The target is a DNA-binding MarR family transcriptional regulator from Microbacterium.

Target sequence: MVTPVARDKELSKALFGSSHMHAVIVAISDIDSDDFSAPQIMELTGLAASSVHTLITRLLRAGLIAKSGGLPGERTILYRREETNALEALARLGVRVAT

Starting binder: MSDAEIKAKLRARLEAYVAANPEEFEGYDDSMSGELMEIVRKLYQQFLKENPEVEDDDADMVFMFNTLDELARQL

Backbone model:
């Protein structure tokens, strides 16, 4: 039996080589602010820091996101969306609109 | 090169980096995870350039992040 979460992991693995990449992309789409951070993604996805940062590395290499800057007195790295339309399209992969 | 050989070489690189740059890890805590990953990205790309037969693998970066986190906490 394949649950919706298991199906998403299978789709993500097939398309990105990681069962968790789609969840990270969806989390980025769900963050309302212009910038976002790894801790925000960790909170939304439940993934470990090592996994989130590795997937961020892939998104950085692809040019879909970029480093923005840190907050004053804060060590947290901020990222911004470089290709918002592409990220939105990727977030919608395999998703059907619920009524 | 075997997965065990790759991980041994990656660990050795991380150990050397920490030994050469202890000041970068003063007061290390979870808020530095982004900075930690910056180091991982740079060292891993250097390793791949030096070892072109090694394929880029997310598992290597996960290993490196967790290893560097361990080393930084031991300082």
């Amino acid at each position: 039996m394949v649950t919706p979460v298991a199906r998403d992991k299978e789709l993500s693995k097939a398309l990105f080589g990681s069962s968790h990449m789609h969840a990270v992309i969806v989390a980025i789409s769900d963050i309302d602010s212009d910038d976002f951070s790894a801790p925000q993604i960790m909170e939304l996805t439940g993934l470990a820091a090592s996994s989130v940062h590795t997937l961020i590395t892939r998104l950085l290499r692809a040019g879909l996101i970029a480093k923005s800057g840190g907050l004053p007195g804060e060590r947290t790295i901020l990222y911004r969306r470089e290709e918002t339309n592409a990220l939105e399209a990727l977030a919608r992969l395999g998703v059907r609109v619920a009524t | 090169m075997s997965d065990a050989e790759i991980k041994a070489k990656l660990r050795a690189r991380l150990e050397a980096y920490v030994a050469a740059n202890p000041e970068e890890f003063e007061g290390y805590d979870d808020s530095m995870s982004g900075e930690l990953m910056e180091i991982v990205r740079k060292l891993y790309q250097q390793f791949l350039k030096e070892n072109p037969e090694v394929e880029d693998d997310d598992a290597d970066m996960v290993f490196m992040f967790n290893t560097l986190d361990e080393l930084a906490r031991q300082l």

Every structure and outcome here is a computer prediction, and none has been measured in a binding experiment.

## Leucine at 61

What does M61L do to the binder's third helix, where the methionine rests against the target's T54 and T57? Predicted affinity is about the same, so the starting design remains the incumbent. Leucine, also hydrophobic, only grazes those threonines and the target's R61.

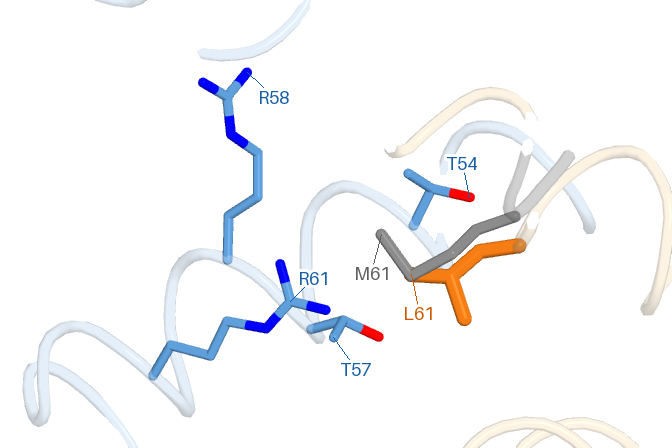
M61L beside target T54, T57, R58 and R61, with the old side chain gray, the new one orange and target residues blue. Only one of the repeated predictions is pictured each time, with dashes for its possible hydrogen bonds; a bond that most other predictions lack is treated as absent in the text.

## Histidine at 65

How does F65H fare, replacing a third-helix ring that lies against the target's A49, S50 and H53? It underperforms in silico, with no reliable placement on the target. Histidine may be too small or too polar for this patch.

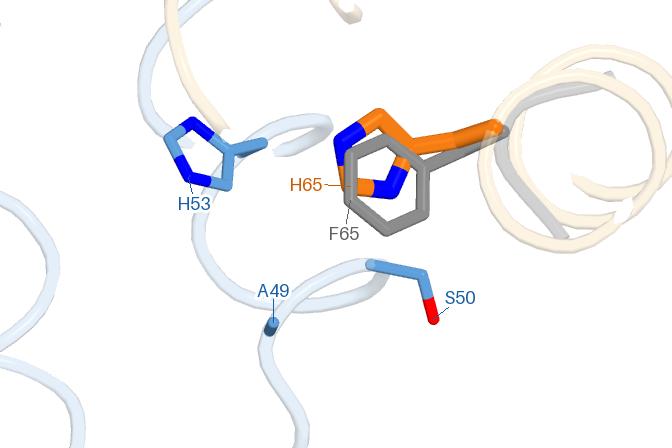
F65H with target A49, S50 and H53.

## Glutamine at 35

In the binder's second helix, E35 leans on the target's R75, so what happens with E35Q? Predicted affinity is higher, and this variant becomes the incumbent. Glutamine keeps that contact, reaches the target's I77 and hydrogen-bonds to the R75 backbone, while the binder's G27 gains a backbone hydrogen bond to R75. A neutral amide, able to donate as well as accept hydrogen bonds, probably suits this target loop better.

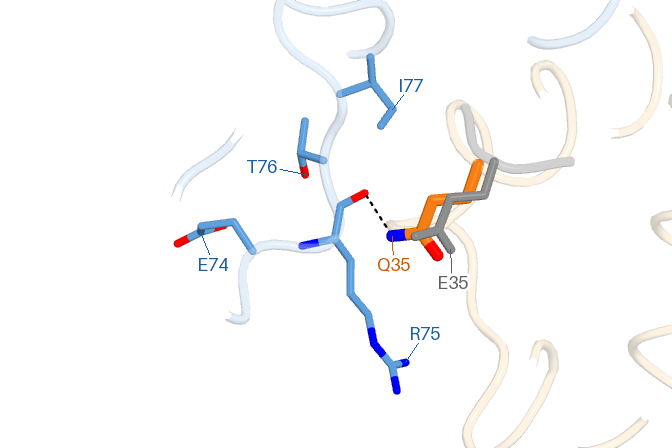
E35Q near target R75, T76 and I77.

## Threonine at 38

What comes of E38T, at a second-helix position that forms a salt bridge with the target's K67? Predicted affinity is much lower, and the binding mode becomes uncertain. Short, uncharged threonine presumably cannot replace the ion pair.

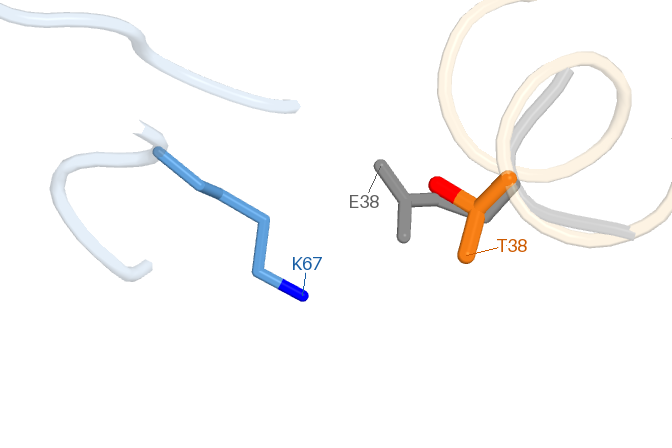
E38T overlaid on the earlier design's pose, with target K67.

## Valine at 61

The incumbent's M61 sits against the target's T57; how does M61V compare? It underperforms badly in silico and has no dependable pose. Since leucine is tolerated, valine may be too short, or its branching near the backbone may disfavor the helix.

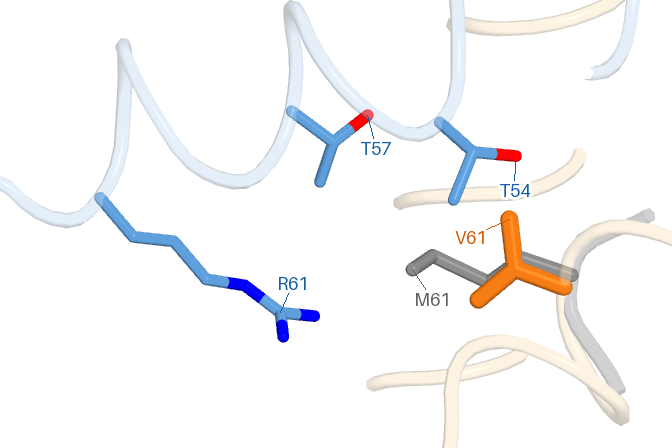
M61V with target T54, T57 and R61.

## Tyrosine at 38, glutamate at 44

What if E38Y replaces the partner of the target's K67, while Y44E replaces a second-helix residue that brushes the target's R61? Predicted affinity falls sharply, leaving the complex poorly defined. Losing the salt bridge would fit the E38T result, but either substitution could contribute.

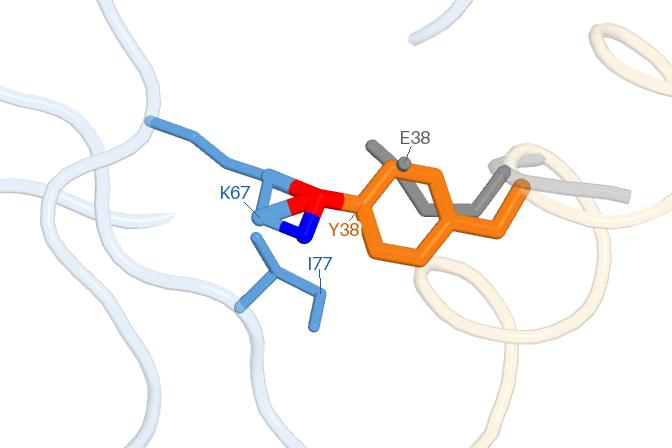
E38Y with target K67 and I77.

## Arginine at 58

The binder's D58, in the third helix, touches the target's T54 and forms a salt bridge with the target's R58, so how does D58R play out? The variant underperforms by a wide margin in silico, without a trustworthy pose. Attraction between opposite charges has probably become repulsion.

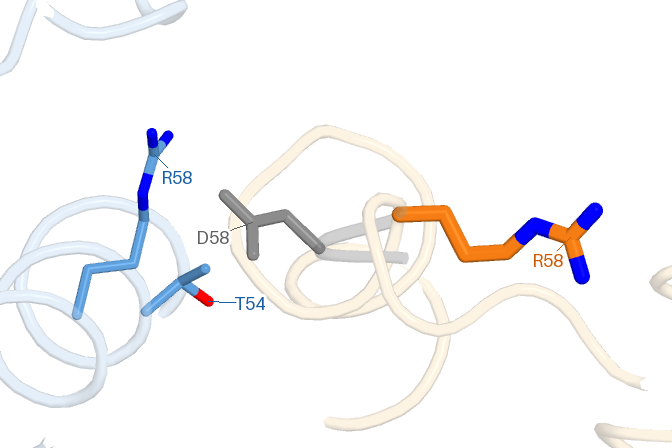
D58R overlaid on the earlier design's pose, with target T54 and R58.

## Histidine at 33, glutamate at 58

What about pairing S33H, at a second-helix serine that touches and hydrogen-bonds to the target's H53, with D58E, which lengthens the acid facing the target's T54 and R58? Predicted affinity is far lower, and no clear arrangement emerges. Extra bulk at 33 or altered salt-bridge geometry at 58 could be responsible.

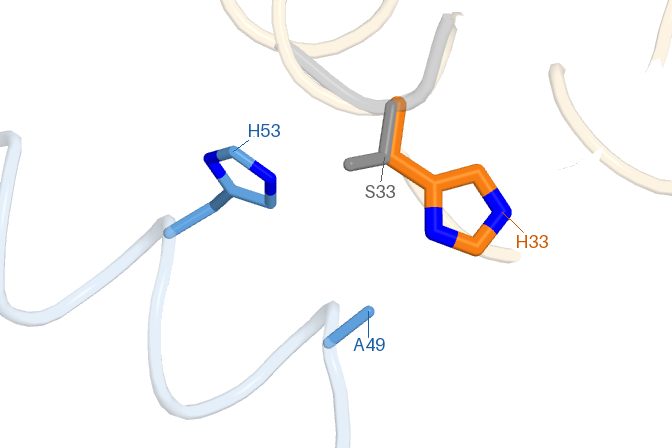
S33H overlaid on the earlier design's pose, with target A49 and H53.

## Tryptophan at 65, phenylalanine at 66

F65 covers the target's A49, S50 and H53, and its neighbor N66 skims S50; what do F65W and N66F do together? They underperform heavily in silico, and the binder's position is unclear. Two larger side chains may crowd the target helix, though neither can be singled out.

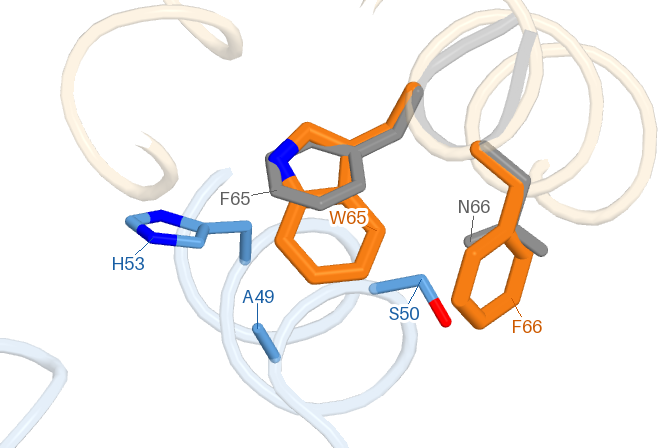
F65W and N66F overlaid on the earlier design's pose, with target A49, S50 and H53.

## Glutamine at 58, leucine at 65

How does the binder respond to D58Q, at the acid beside the target's T54 and R58, plus F65L, at the ring over A49, S50 and H53? Predicted affinity drops steeply, with no convincing pose. A charge and an aromatic surface disappear together, so this variant cannot separate their effects.

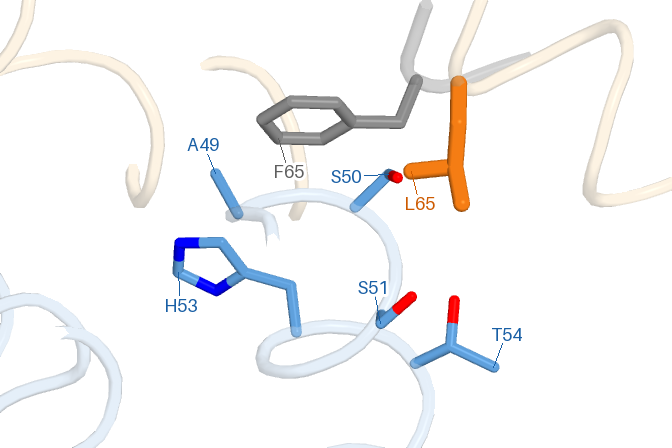
F65L overlaid on the earlier design's pose, with target A49, S50, H53 and T54.

## Lysine at 34

What does G34K do where a second-helix glycine lightly contacts the target's H53 and I77? In silico it greatly underperforms, and its placement is unreliable. There may be little room for a long side chain, and the target's nearby K67 could repel the charge.

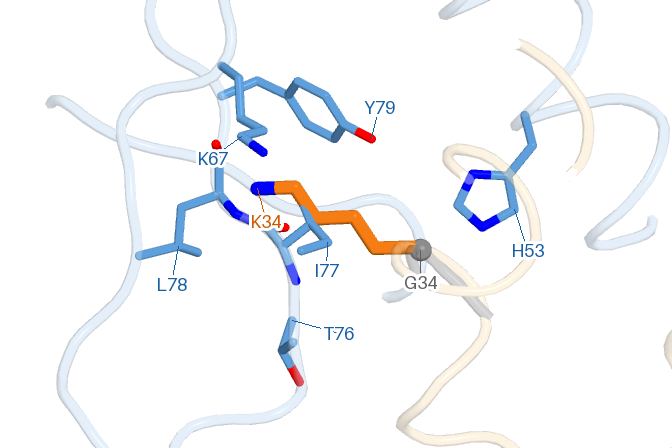
G34K overlaid on the earlier design's pose, with target H53, K67 and I77.

## Lysine at 38

What follows when E38K reverses the charge paired with the target's K67? Predicted affinity is lower, and the pose is uncertain. As with threonine, the salt bridge is no longer possible, although the contacts do not explain why lysine costs less.

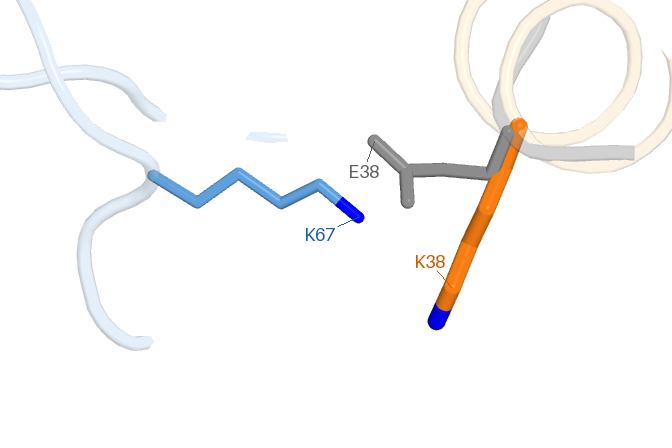
E38K with target K67.

## Leucine at 65

What does F65L do alone, against the target's A49, S50 and H53? It underperforms severely in silico, with no well-defined complex. This substitution is thus enough to account for the loss when it accompanies D58Q. Taken with F65H, it suggests that the patch wants a broad ring that is also nonpolar.

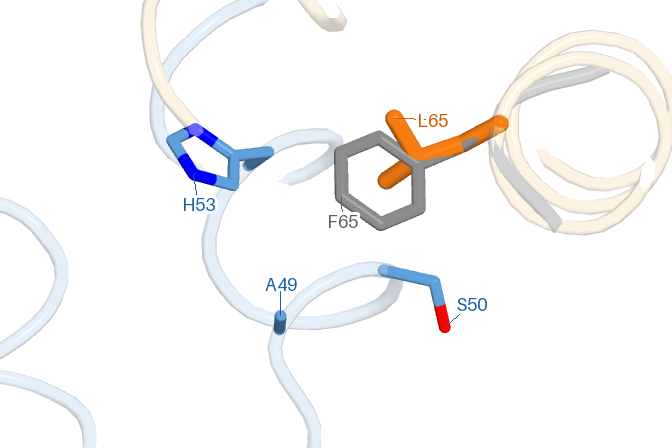
F65L overlaid on the earlier design's pose, with target A49, S50 and H53.

## Glutamine at 33, leucine at 61

How does S33Q, at the serine hydrogen-bonded to the target's H53, combine with M61L, at the methionine touching the target's T57? Predicted affinity is much higher, making this the new incumbent.

Q33 only brushes the target's A49 and H53, while L61 nestles against both T54 and T57. The binder's R41 gains a hydrogen bond to the H53 backbone, but its E26 loses a backbone hydrogen bond to the target's R75, and Q35 stops packing against R75. The helices may seat better overall. M61L alone makes little difference in the starting design, but that background lacks E35Q, so neither substitution can take sole credit.

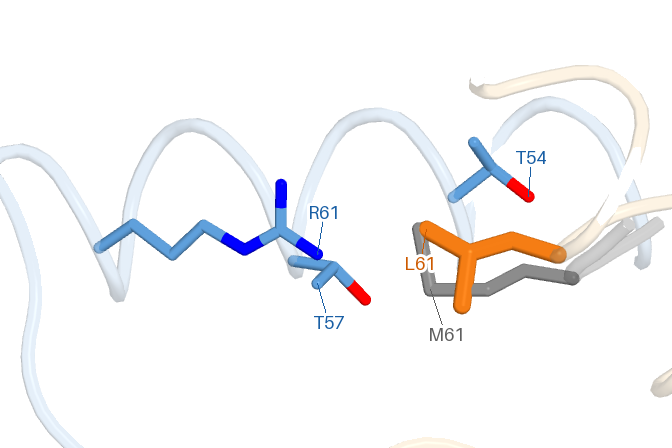
M61L with target T54, T57 and R61.

## Lysine at 41, phenylalanine at 61

The binder's R41, in the second helix, hydrogen-bonds to the target's H53 backbone and to T57, which it also lies against, while L61 contacts T54 and T57; what do R41K and L61F bring? The pair underperforms dramatically in silico and lacks a credible pose. Phenylalanine may be too bulky, or lysine may keep a positive charge near the target's R61 without arginine's hydrogen bonds.

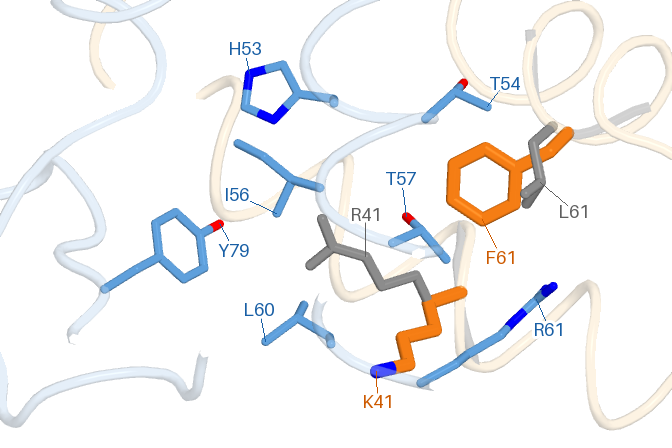
R41K and L61F overlaid on the earlier design's pose, with target H53, T54, T57 and R61.

## Aspartate at 41

What happens when R41D puts an acid in place of the arginine bonded to the target's H53 and T57? The variant outperforms the incumbent in silico and replaces it.

Aspartate gives up those hydrogen bonds but still touches T57 and forms a salt bridge with the target's R61. The binder's Q33 now packs against H53 and its V62 against S50, while L61 loses its packing with T57. Complementing the target's positive charge appears to be worth more than the arginine's bonds.

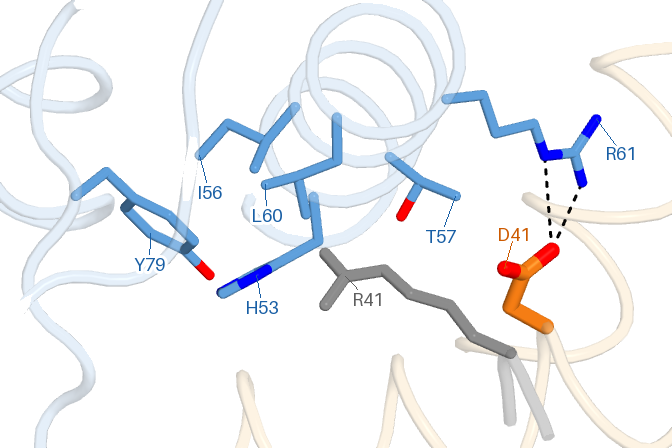
R41D with target H53, T57 and R61.

## Methionine at 45, glutamate at 46

Further along the second helix, Q45 grazes the target's R61 and Q46 makes no consistent contact, so what do Q45M and Q46E change? Predicted affinity holds roughly level, and the incumbent stays. Methionine settles against R61 while glutamate remains out of contact, suggesting that these positions are peripheral.

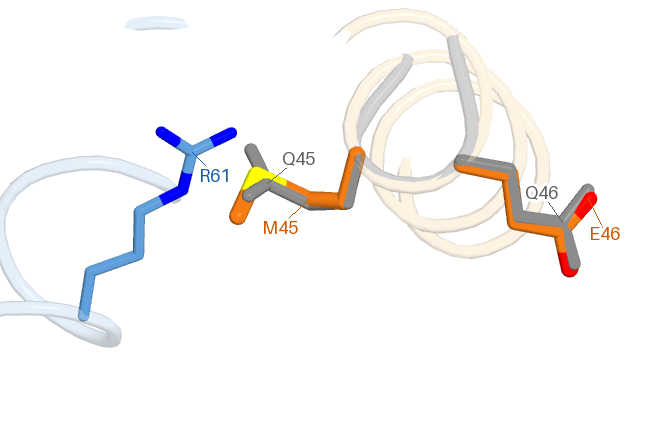
Q45M and Q46E with target R61.

## Glutamate at 34, glutamine at 37

G34 skims the target's H53 and I77, and M37, a helical turn away, lies against H53 and T57; how do G34E and M37Q fare? Predicted affinity is far lower, so the incumbent is kept.

E34 packs against H53 and I77, and Q37 retains H53 while hydrogen-bonding to T57. However, the binder loses G27's backbone hydrogen bond to R75 and Q35's contact with I77. A side chain at 34 may push the target loop away, consistent with G34K, but removing the hydrophobic methionine could also matter.

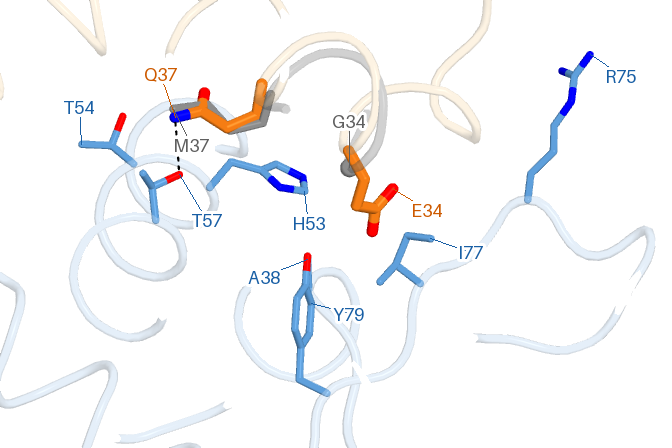
G34E and M37Q with target H53, T57, R75 and I77.

## What this target wants

The best design carries S33Q, E35Q, R41D and M61L. It far outperforms the starting binder in silico, and its interface is predicted with confidence.

Final binder: MSDAEIKAKLRARLEAYVAANPEEFEGYDDSMQGQLMEIVDKLYQQFLKENPEVEDDDADLVFMFNTLDELARQL

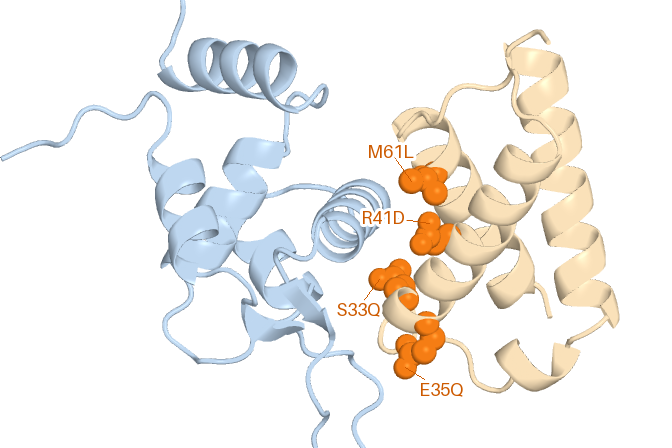
The final complex, with the target pale blue, the binder pale orange and side chains that differ from the start as orange spheres.

The predictions favor acids facing the target's basic residues. The binder's E38 pairs with K67, D41 with R61, D58 with R58, and the loop residue D56 with both arginines.

Along the target helix, they favor moderately sized hydrophobic side chains. The binder's F65 covers A49, S50 and H53, V62 meets S50 and T54, L61 meets T54, and M37 spans H53 and T57. Q33 also rests on H53, though its benefit is seen only together with L61.

At the target's loop, neutral Q35 is preferred to glutamate, bonding to the R75 backbone and touching I77, while the binder's G27 and M32 also hold R75.

The predictions argue against removing or reversing the charge at binder position 38, reversing it at 58, shortening 61 to valine, or swapping F65 for histidine or leucine. Position 34 looks safest left as glycine.